Antibody variants against a Fervidobacterium archease

The surface this antibody covers, on an archease domain-containing protein from Fervidobacterium, is a helix and its neighbouring strands and loops, where hydrophobic side chains lie among lysines. Every structure and outcome here comes from computation, with nothing measured in a lab.

Target sequence: MYREIDHKADLFYEIVAENVDELLSDIVKILLENSSEKYSENKNILLIECLKNFTKKCYNIDVTNVNTNNEFLDWLFDTVNEIISLIDSGFYPFKTEQGCVYFCERRINLAIKALTYHNLSMKYHEGKLYVRMVFDV

Starting antibody Fv: VH: QVQLQQWGAGLLKPSETLSLTCAVYGGSNSGVLDSWIRQPPGKGLEWIGEITDKLITYYNPSLKSRVTMSVDTSKNQFSLKVSSVTAADTAVYFCARLDASGEQTEVWGKGTTVTVSS VL: QSVLTQPPSASGTPGQRVSISCSGSSSNIGIFFVWWYQQLPGTAPKLLIFLTDERPSGVPDRFSGSKSGTSASLAISGLRSEDEADYYCAARESSTNSDVFGTGTKVTVL

Predicted complex (target, then binder):
């Protein structure tokens, strides 16, 4: 005996960002909105531990110098999945700045398991990044 | 909202111990960091030290030998002692609370004027 | 010895943009986030900016912060007469594991 189980579909997001910094900021917000730390609950929260001890990870890419769209998509896949892996390892992303993400030690429960290549796309048009992402949950 | 009220003796002789207390009304007592800052007359701000909600202290290295901070969690109060005061310790002393969950983020007391006679 | 250096004064007319610099080093601003405080005459300091560019609730968005390398900046757009105050930057110093304030800037509205 078996039955179809209604479950949450993969999460689909579209981002319009002016630059890589804004793209990273929006990605972190999406991850946190799909976690035990909802975005509204984390706004203006200042963790004392984050002030004293943090890890910085930088993910810069020059979108004007990439040879192909595939180089950007591979970078995006690797970057986002590293951030997800750090969150799963007990690192909380509390700030983005200048292509970098700042983490401090705080375990949260993330519903997102991975960014997939399914429907992963980027368009660079008139100085803006148009990105579509599908997350496995 | 969160309010800080501070008090202590405002006039001291050289070599005495300065003792100030700050009470916190409202807000959470966890995820907080409490600080003391001073301002000599007509001069800038000088950080004295801080104490976390886990009782970890950090002090200004130039003052560390003379400074002690403490907490009374039952009264939601924190205190500063500065031993062996001189005229150089004459200042307005402020307490402040950093609240990681608070809307205002950081709230300051109104200040206590401390004068050390020469 | 850690010092965050600010210009002693800055001025502008109502509606202008005023910027205040805060010069530090690789052991403070180069590592840690910058805080900015406003002190109106005869009052306690008030937090304006934390984490270099974040505003507490109730701080108008005409106040903005940034940093580049070992220097930080506070900008006040649409200058108003009530902005006449002293402004201090602050940051953690790694060598002493302590906080340090900037030298302070008096803003005058002409």
């Amino acid at each position: 005996m078996y039955r179809e189980i209604d479950h949450k579909a993969d999460l689909f997001y579209e981002i319009v960002a002016e630059n890589v910094d804004e793209l990273l900021s929006d990605i972190v917000k999406i991850l946190l909105e799909n976690s035990s730390e909802k975005y509204s609950e984390n706004k203006n929260i200042l963790l004392i531990e984050c002030l004293k001890n943090f890890t910085k990870k930088c993910y810069n890419i020059d979108v004007t110098n990439v040879n192909t769209n595939n180089e950007f998509l591979d970078w995006l896949f690797d970057t986002v999945n590293e951030i997800i892996s750090l969150i799963d390892s007990g690192f909380y992303p509390f700030k983005t700045e200048q292509g970098c993400v700042y983490f401090c030690e705080r375990r949260i429960n993330l519903a997102i398991k991975a960014l997939t290549y399914h429907n992963l796309s980027m368009k660079y048009h008139e100085g803006k990044l148009y990105v579509r992402m599908v997350f496995d949950v | 909202q969160v309010q800080l009220q501070q008090w202590g003796a405002g006039l001291l002789k050289p070599s005495e111990t300065l003792s100030l207390t700050c009470a916190v009304y409202g807000g959470s007592n966890s995820g907080v960091l409490d600080s003391w800052i001073r301002q000599p007359p007509g001069k800038g701000l000088e950080w004295i030290g801080e104490i976390t909600d886990k009782l970890i202290t950090y002090y200004n290295p130039s003052l560390k030998s003379r400074v002690t901070m403490s907490v009374d969690t039952s009264k939601n109060q924190f205190s500063l002692k500065v031993s062996s005061v001189t005229a150089a310790d004459t200042a307005v002393y402020f307490c402040a609370r950093l609240d990681a969950s608070g809307e205002q983020t950081e709230v300051w007391g109104k200040g206590t004027t401390v004068t050390v006679s020469s | 010895q850690s010092v965050l250096t600010q210009p002693p004064s800055a001025s502008g007319t109502p509606g202008q943009r005023v910027s205040i610099s805060c010069s530090g080093s690789s052991s403070n601003i180069g590592i840690f986030f910058v805080w900015w405080y406003q002190q109106l005459p005869g009052t306690a300091p008030k937090l304006l900016i934390f984490l270099t560019d974040e505003r507490p609730s109730g701080v108008p968005d005409r106040f903005s912060g940034s940093k580049s390398g070992t220097s930080a900046s506070l900008a006040i757009s649409g200058l108003r007469s009530e902005d006449e105050a002293d402004y201090y930057c602050a940051a953690r110093e790694s060598s002493t594991n302590s906080d340090v304030f900037g030298t302070g800037t008096k803003v005058t509205v002409l």

Antibody residues are marked VH or VL and numbered sequentially along each chain. Each mutant is made from and compared with the working design, the best so far.

Q: Does VL F33P reduce predicted binding?

A: Yes, greatly. This CDR-L1 phenylalanine rests against target F94, K95 and Y102, and with proline the antibody cannot be placed confidently. Losing the aromatic ring and constraining the backbone may both contribute.

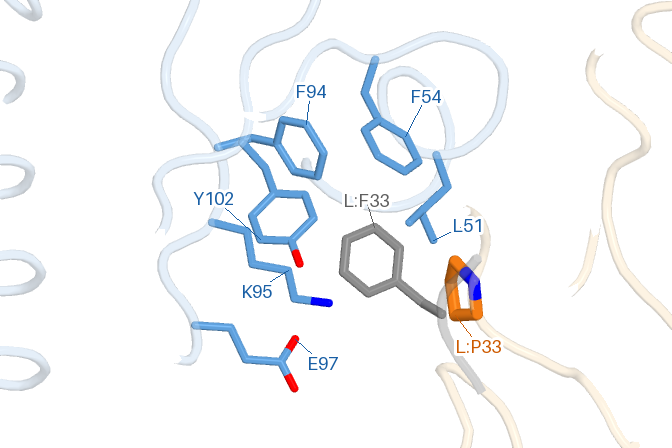
VL F33P near target L51, F54, F94, K95, E97 and Y102, with the old side chain gray, the new one orange and target residues blue. Throughout, dashed lines are the polar contacts of just the one model drawn; only those that persist from model to model count as bonds in the text.

Q: With VL L51F, would the antibody be expected to hold on more firmly?

A: No, less firmly. The CDR-L2 leucine lies against target L46 and K95, while the mutant has no reliable pose. Phenylalanine is also hydrophobic, so size or shape may be the difficulty.

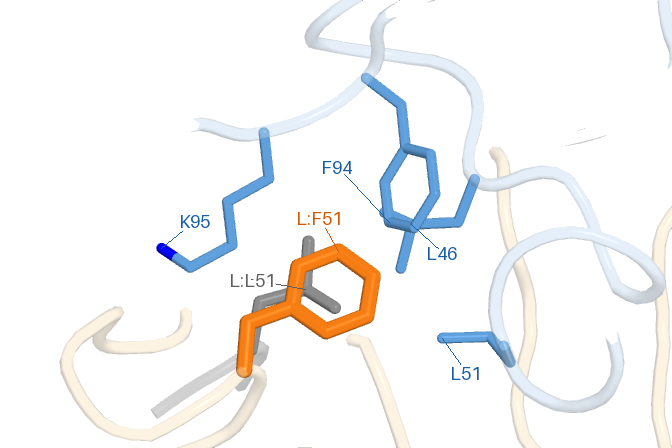
VL L51F beside target L46, L51, F94 and K95.

Q: Does VH L33F with VL F50V strengthen binding?

A: No, predicted binding gets much weaker. VH L33 in CDR-H1 touches target I48, and framework residue VL F50 touches target L46. Both hydrophobic contacts may suffer, but the mutant's placement is uncertain and neither swap can be blamed alone.

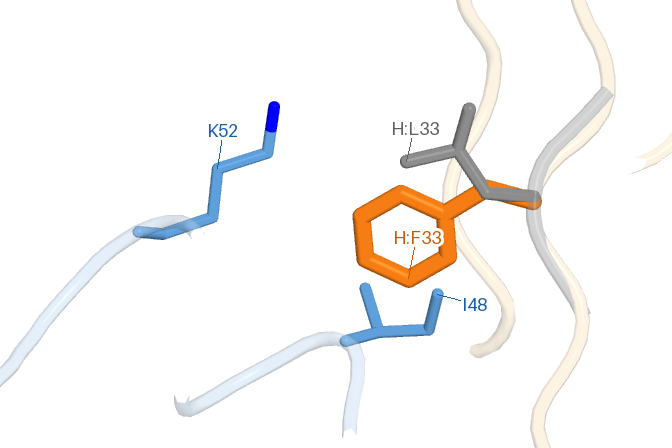
VH L33F laid onto the working design's pose, with target I48 and K52.

Q: Should a mutant with VH L33Y and VL R92Q bind worse than the working design?

A: Yes, far worse by prediction. VL R92 in CDR-L3 presses against target K52 despite their like charges. Glutamine would remove that repulsion but might sacrifice packing, while tyrosine might crowd target I48. No dependable pose emerges to test either idea.

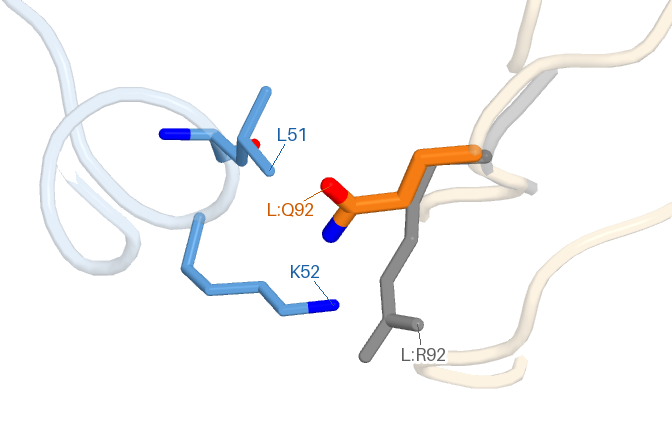
VL R92Q laid onto the working design's pose, with target L51 and K52.

Q: Is VL L51A positive, negative or null for predicted affinity?

A: Strongly negative, most likely. Alanine is probably too short to reach target L46 and K95 as leucine does, and no clear binding arrangement is found. With phenylalanine also losing, the site seems to prefer an intermediate size.

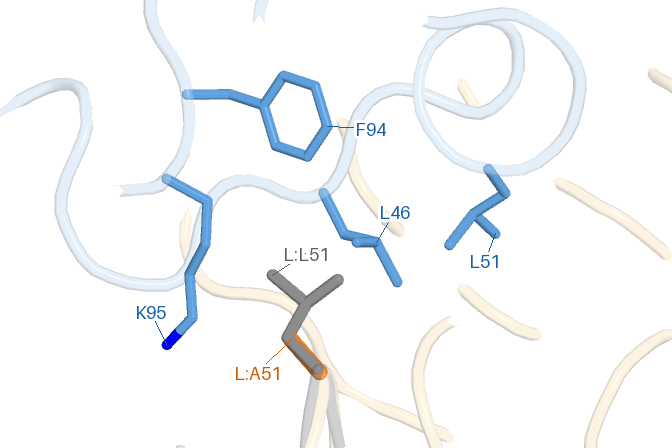
VL L51A laid onto the working design's pose, with target L46, L51, F94 and K95.

Q: Does VL F33L reduce modelled binding?

A: Yes, it reduces it, and the pose becomes uncertain. Leucine stays hydrophobic but lacks the flat ring, which presumably fits better against target F94 and Y102.

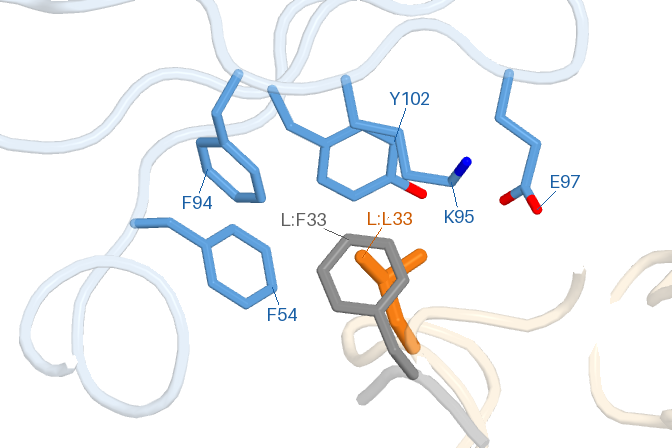
VL F33L among target F54, F94, K95, E97 and Y102.

Q: With VH G31M and VL R55E, would the predicted hold be firmer?

A: No, about as firm as before. The CDR-H1 glycine only grazes target I48, and methionine finds no lasting partner. Neither residue at VL 55 in CDR-L2 steadily touches the target. VH A100 loses contact with target L46 at no evident net cost. The starting antibody remains the working design.

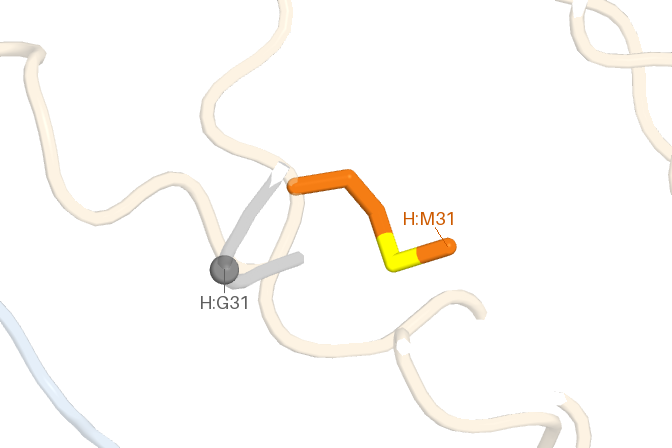
VH G31M, with the old antibody laid onto the new pose and no target residue close enough to draw.

Q: Does VL I31D strengthen binding?

A: Yes, predicted binding is much stronger, and this mutant becomes the working design. The CDR-L1 isoleucine brushes target F54, and aspartate brushes target F54 and Y102. Such light contacts do not explain the gain, though attraction to nearby target K56 is a plausible cause.

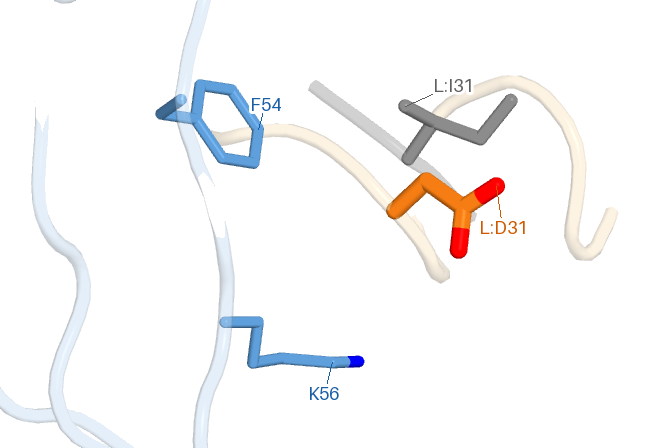
VL I31D near target F54 and K56.

Q: Should the VL L51D mutant bind worse than the working design?

A: Yes, it is expected to bind far worse. Leucine sits against target L46 and K95, with a backbone hydrogen bond to the latter, whereas the mutant has no trustworthy pose. Even beside a lysine, a short acid apparently cannot replace that hydrophobic fit.

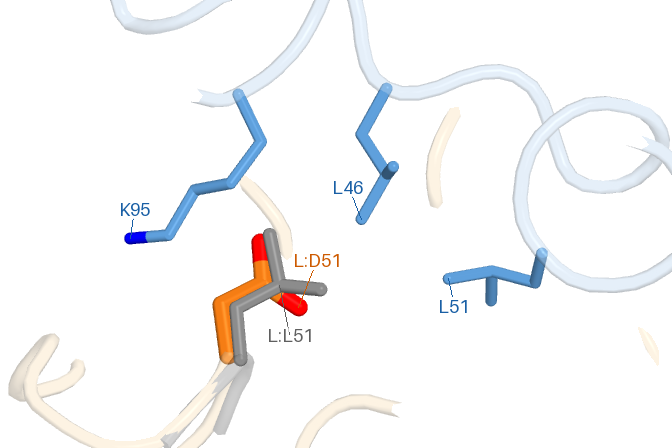
VL L51D laid onto the working design's pose, with target L46, L51 and K95.

Q: How do VH Q104V and VL F32N together rate for predicted affinity?

A: Positive, most likely, and both join the working design. In CDR-H3, valine meets target N44, where glutamine had no steady partner. In CDR-L1, asparagine gives up phenylalanine's packing against target F54 and only skims it and target E97.

Elsewhere, VH A100 gains contact with target L47, and backbone hydrogen bonds link VH G102 to target N44 and VL G30 to target K56, while VL L51 leaves target L46. The interface appears to resettle, and neither swap can take sole credit.

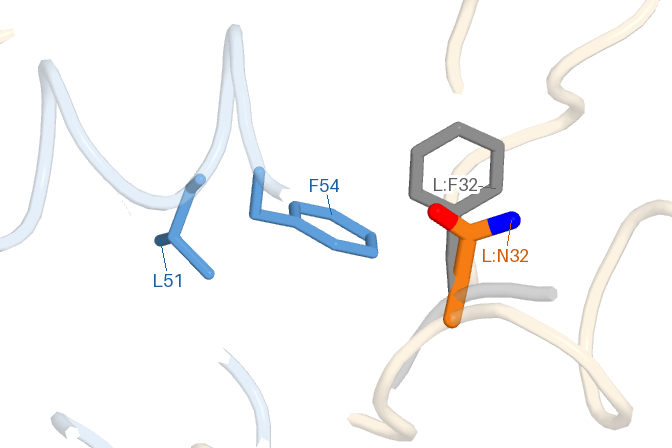
VL F32N beside target L51 and F54.

Q: Does VL N32K reduce computed binding?

A: Yes, sharply. Lysine restores packing against target F54, VL L51 reaches target L51, and VL D99 forms a salt bridge with target K52. However, VH Y58, A100 and G102 lose their contacts with target K52, L47 and N44, respectively. The longer, positive side chain may shift the antibody at the expense of VH.

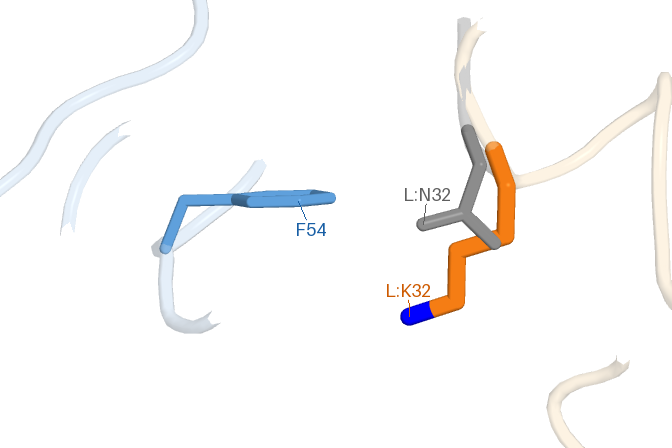
VL N32K beside target F54.

Q: Would VH L33W with VL E54D give a firmer modelled hold?

A: No, a less firm one. Tryptophan touches target I48 and K52 just as leucine does. In CDR-L2, glutamate bridges to target K43 and K95, but the shorter aspartate keeps only K95. VH E103 gains target N44 and VL L51 gains target L51 and F94, yet the same VH Y58, A100 and G102 contacts disappear. Added bulk, shorter reach or both could be responsible.

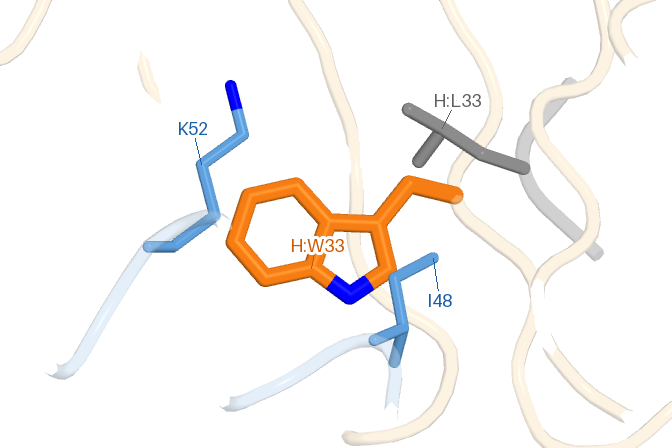
VH L33W beside target I48 and K52.

Q: Does VL G30E with VL F33P strengthen binding?

A: No, predicted binding gets weaker. Glutamate in CDR-L1 keeps glycine's backbone hydrogen bond to target K56. Phenylalanine here nestles among target L51, F54, F94, K95, E97 and Y102, while proline merely grazes F54, E97 and Y102. VL T52 also loses its packing against target E97. Proline is the likelier cause, given its earlier result alone.

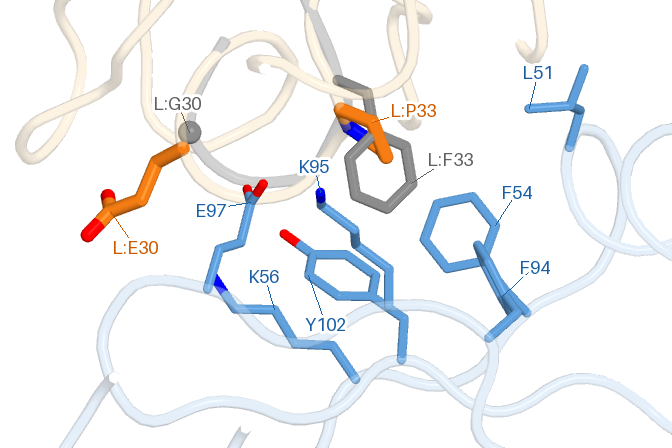
VL F33P and G30E with target L51, F54, K56, F94, K95, E97 and Y102.

Q: Should a mutant with VH Y58T and VL D31V bind worse than the working design?

A: Yes, much worse by prediction. The CDR-H2 tyrosine leans on target K52, while threonine makes no steady contact. VL D31 by now forms a salt bridge with target K56, whereas valine only brushes target F54 and Y102. Both losses may matter, and the second agrees with the earlier advantage of aspartate over isoleucine.

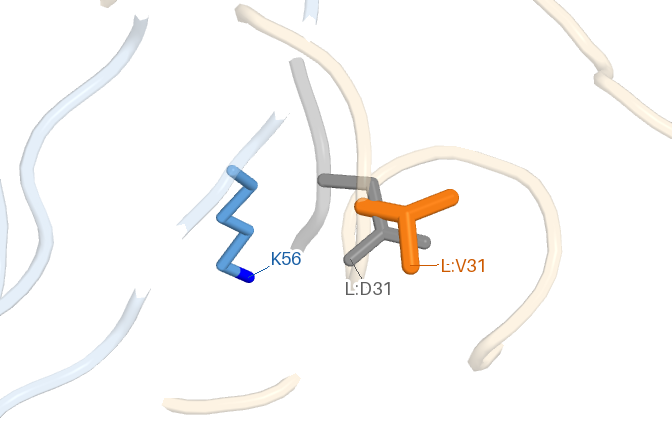
VL D31V near target K56.

The best design overall carries VH Q104V, VL I31D and VL F32N: VH: QVQLQQWGAGLLKPSETLSLTCAVYGGSNSGVLDSWIRQPPGKGLEWIGEITDKLITYYNPSLKSRVTMSVDTSKNQFSLKVSSVTAADTAVYFCARLDASGEVTEVWGKGTTVTVSS VL: QSVLTQPPSASGTPGQRVSISCSGSSSNIGDNFVWWYQQLPGTAPKLLIFLTDERPSGVPDRFSGSKSGTSASLAISGLRSEDEADYYCAARESSTNSDVFGTGTKVTVL

It is predicted to bind far better than the start, with moderate confidence in the modelled interface.

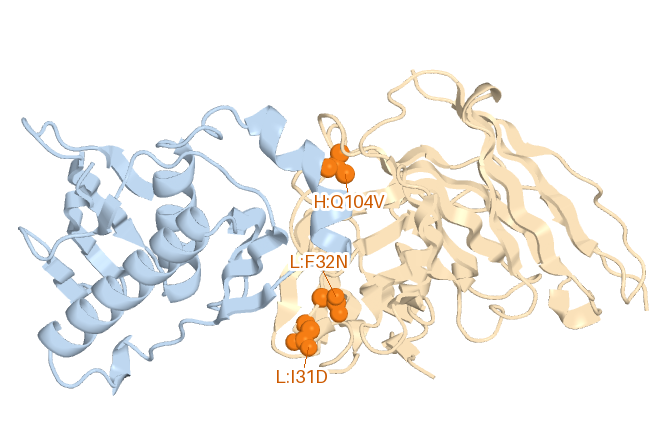
The whole final complex, with the target pale blue, the antibody pale orange and the side chains that differ from the start as orange spheres.

The predictions favor a closely fitted hydrophobic centre, with an aromatic ring at VL 33 against the patch around target F94 and Y102, and leucine at VL 51 beside target K95. Along the helix, VH L33, L98 and A100 cover target I48, and VL W35 meets target L51. Valine at VH 104 and asparagine at VL 32 are favored as a pair.

Around that centre, they favor acids facing the target's lysines. Aspartate at VL 31, opposite target K56, has the clearest support. The model also pairs VH E50 with target K52, VL D53 with target K95, and VL E54 with target K43 and K95.

They disfavor proline or leucine at VL 33, phenylalanine, alanine or aspartate at VL 51, lysine at VL 32, and a branched hydrophobic residue at VL 31. Aromatic residues at VH 33 also look best avoided, although each is tested only alongside another swap.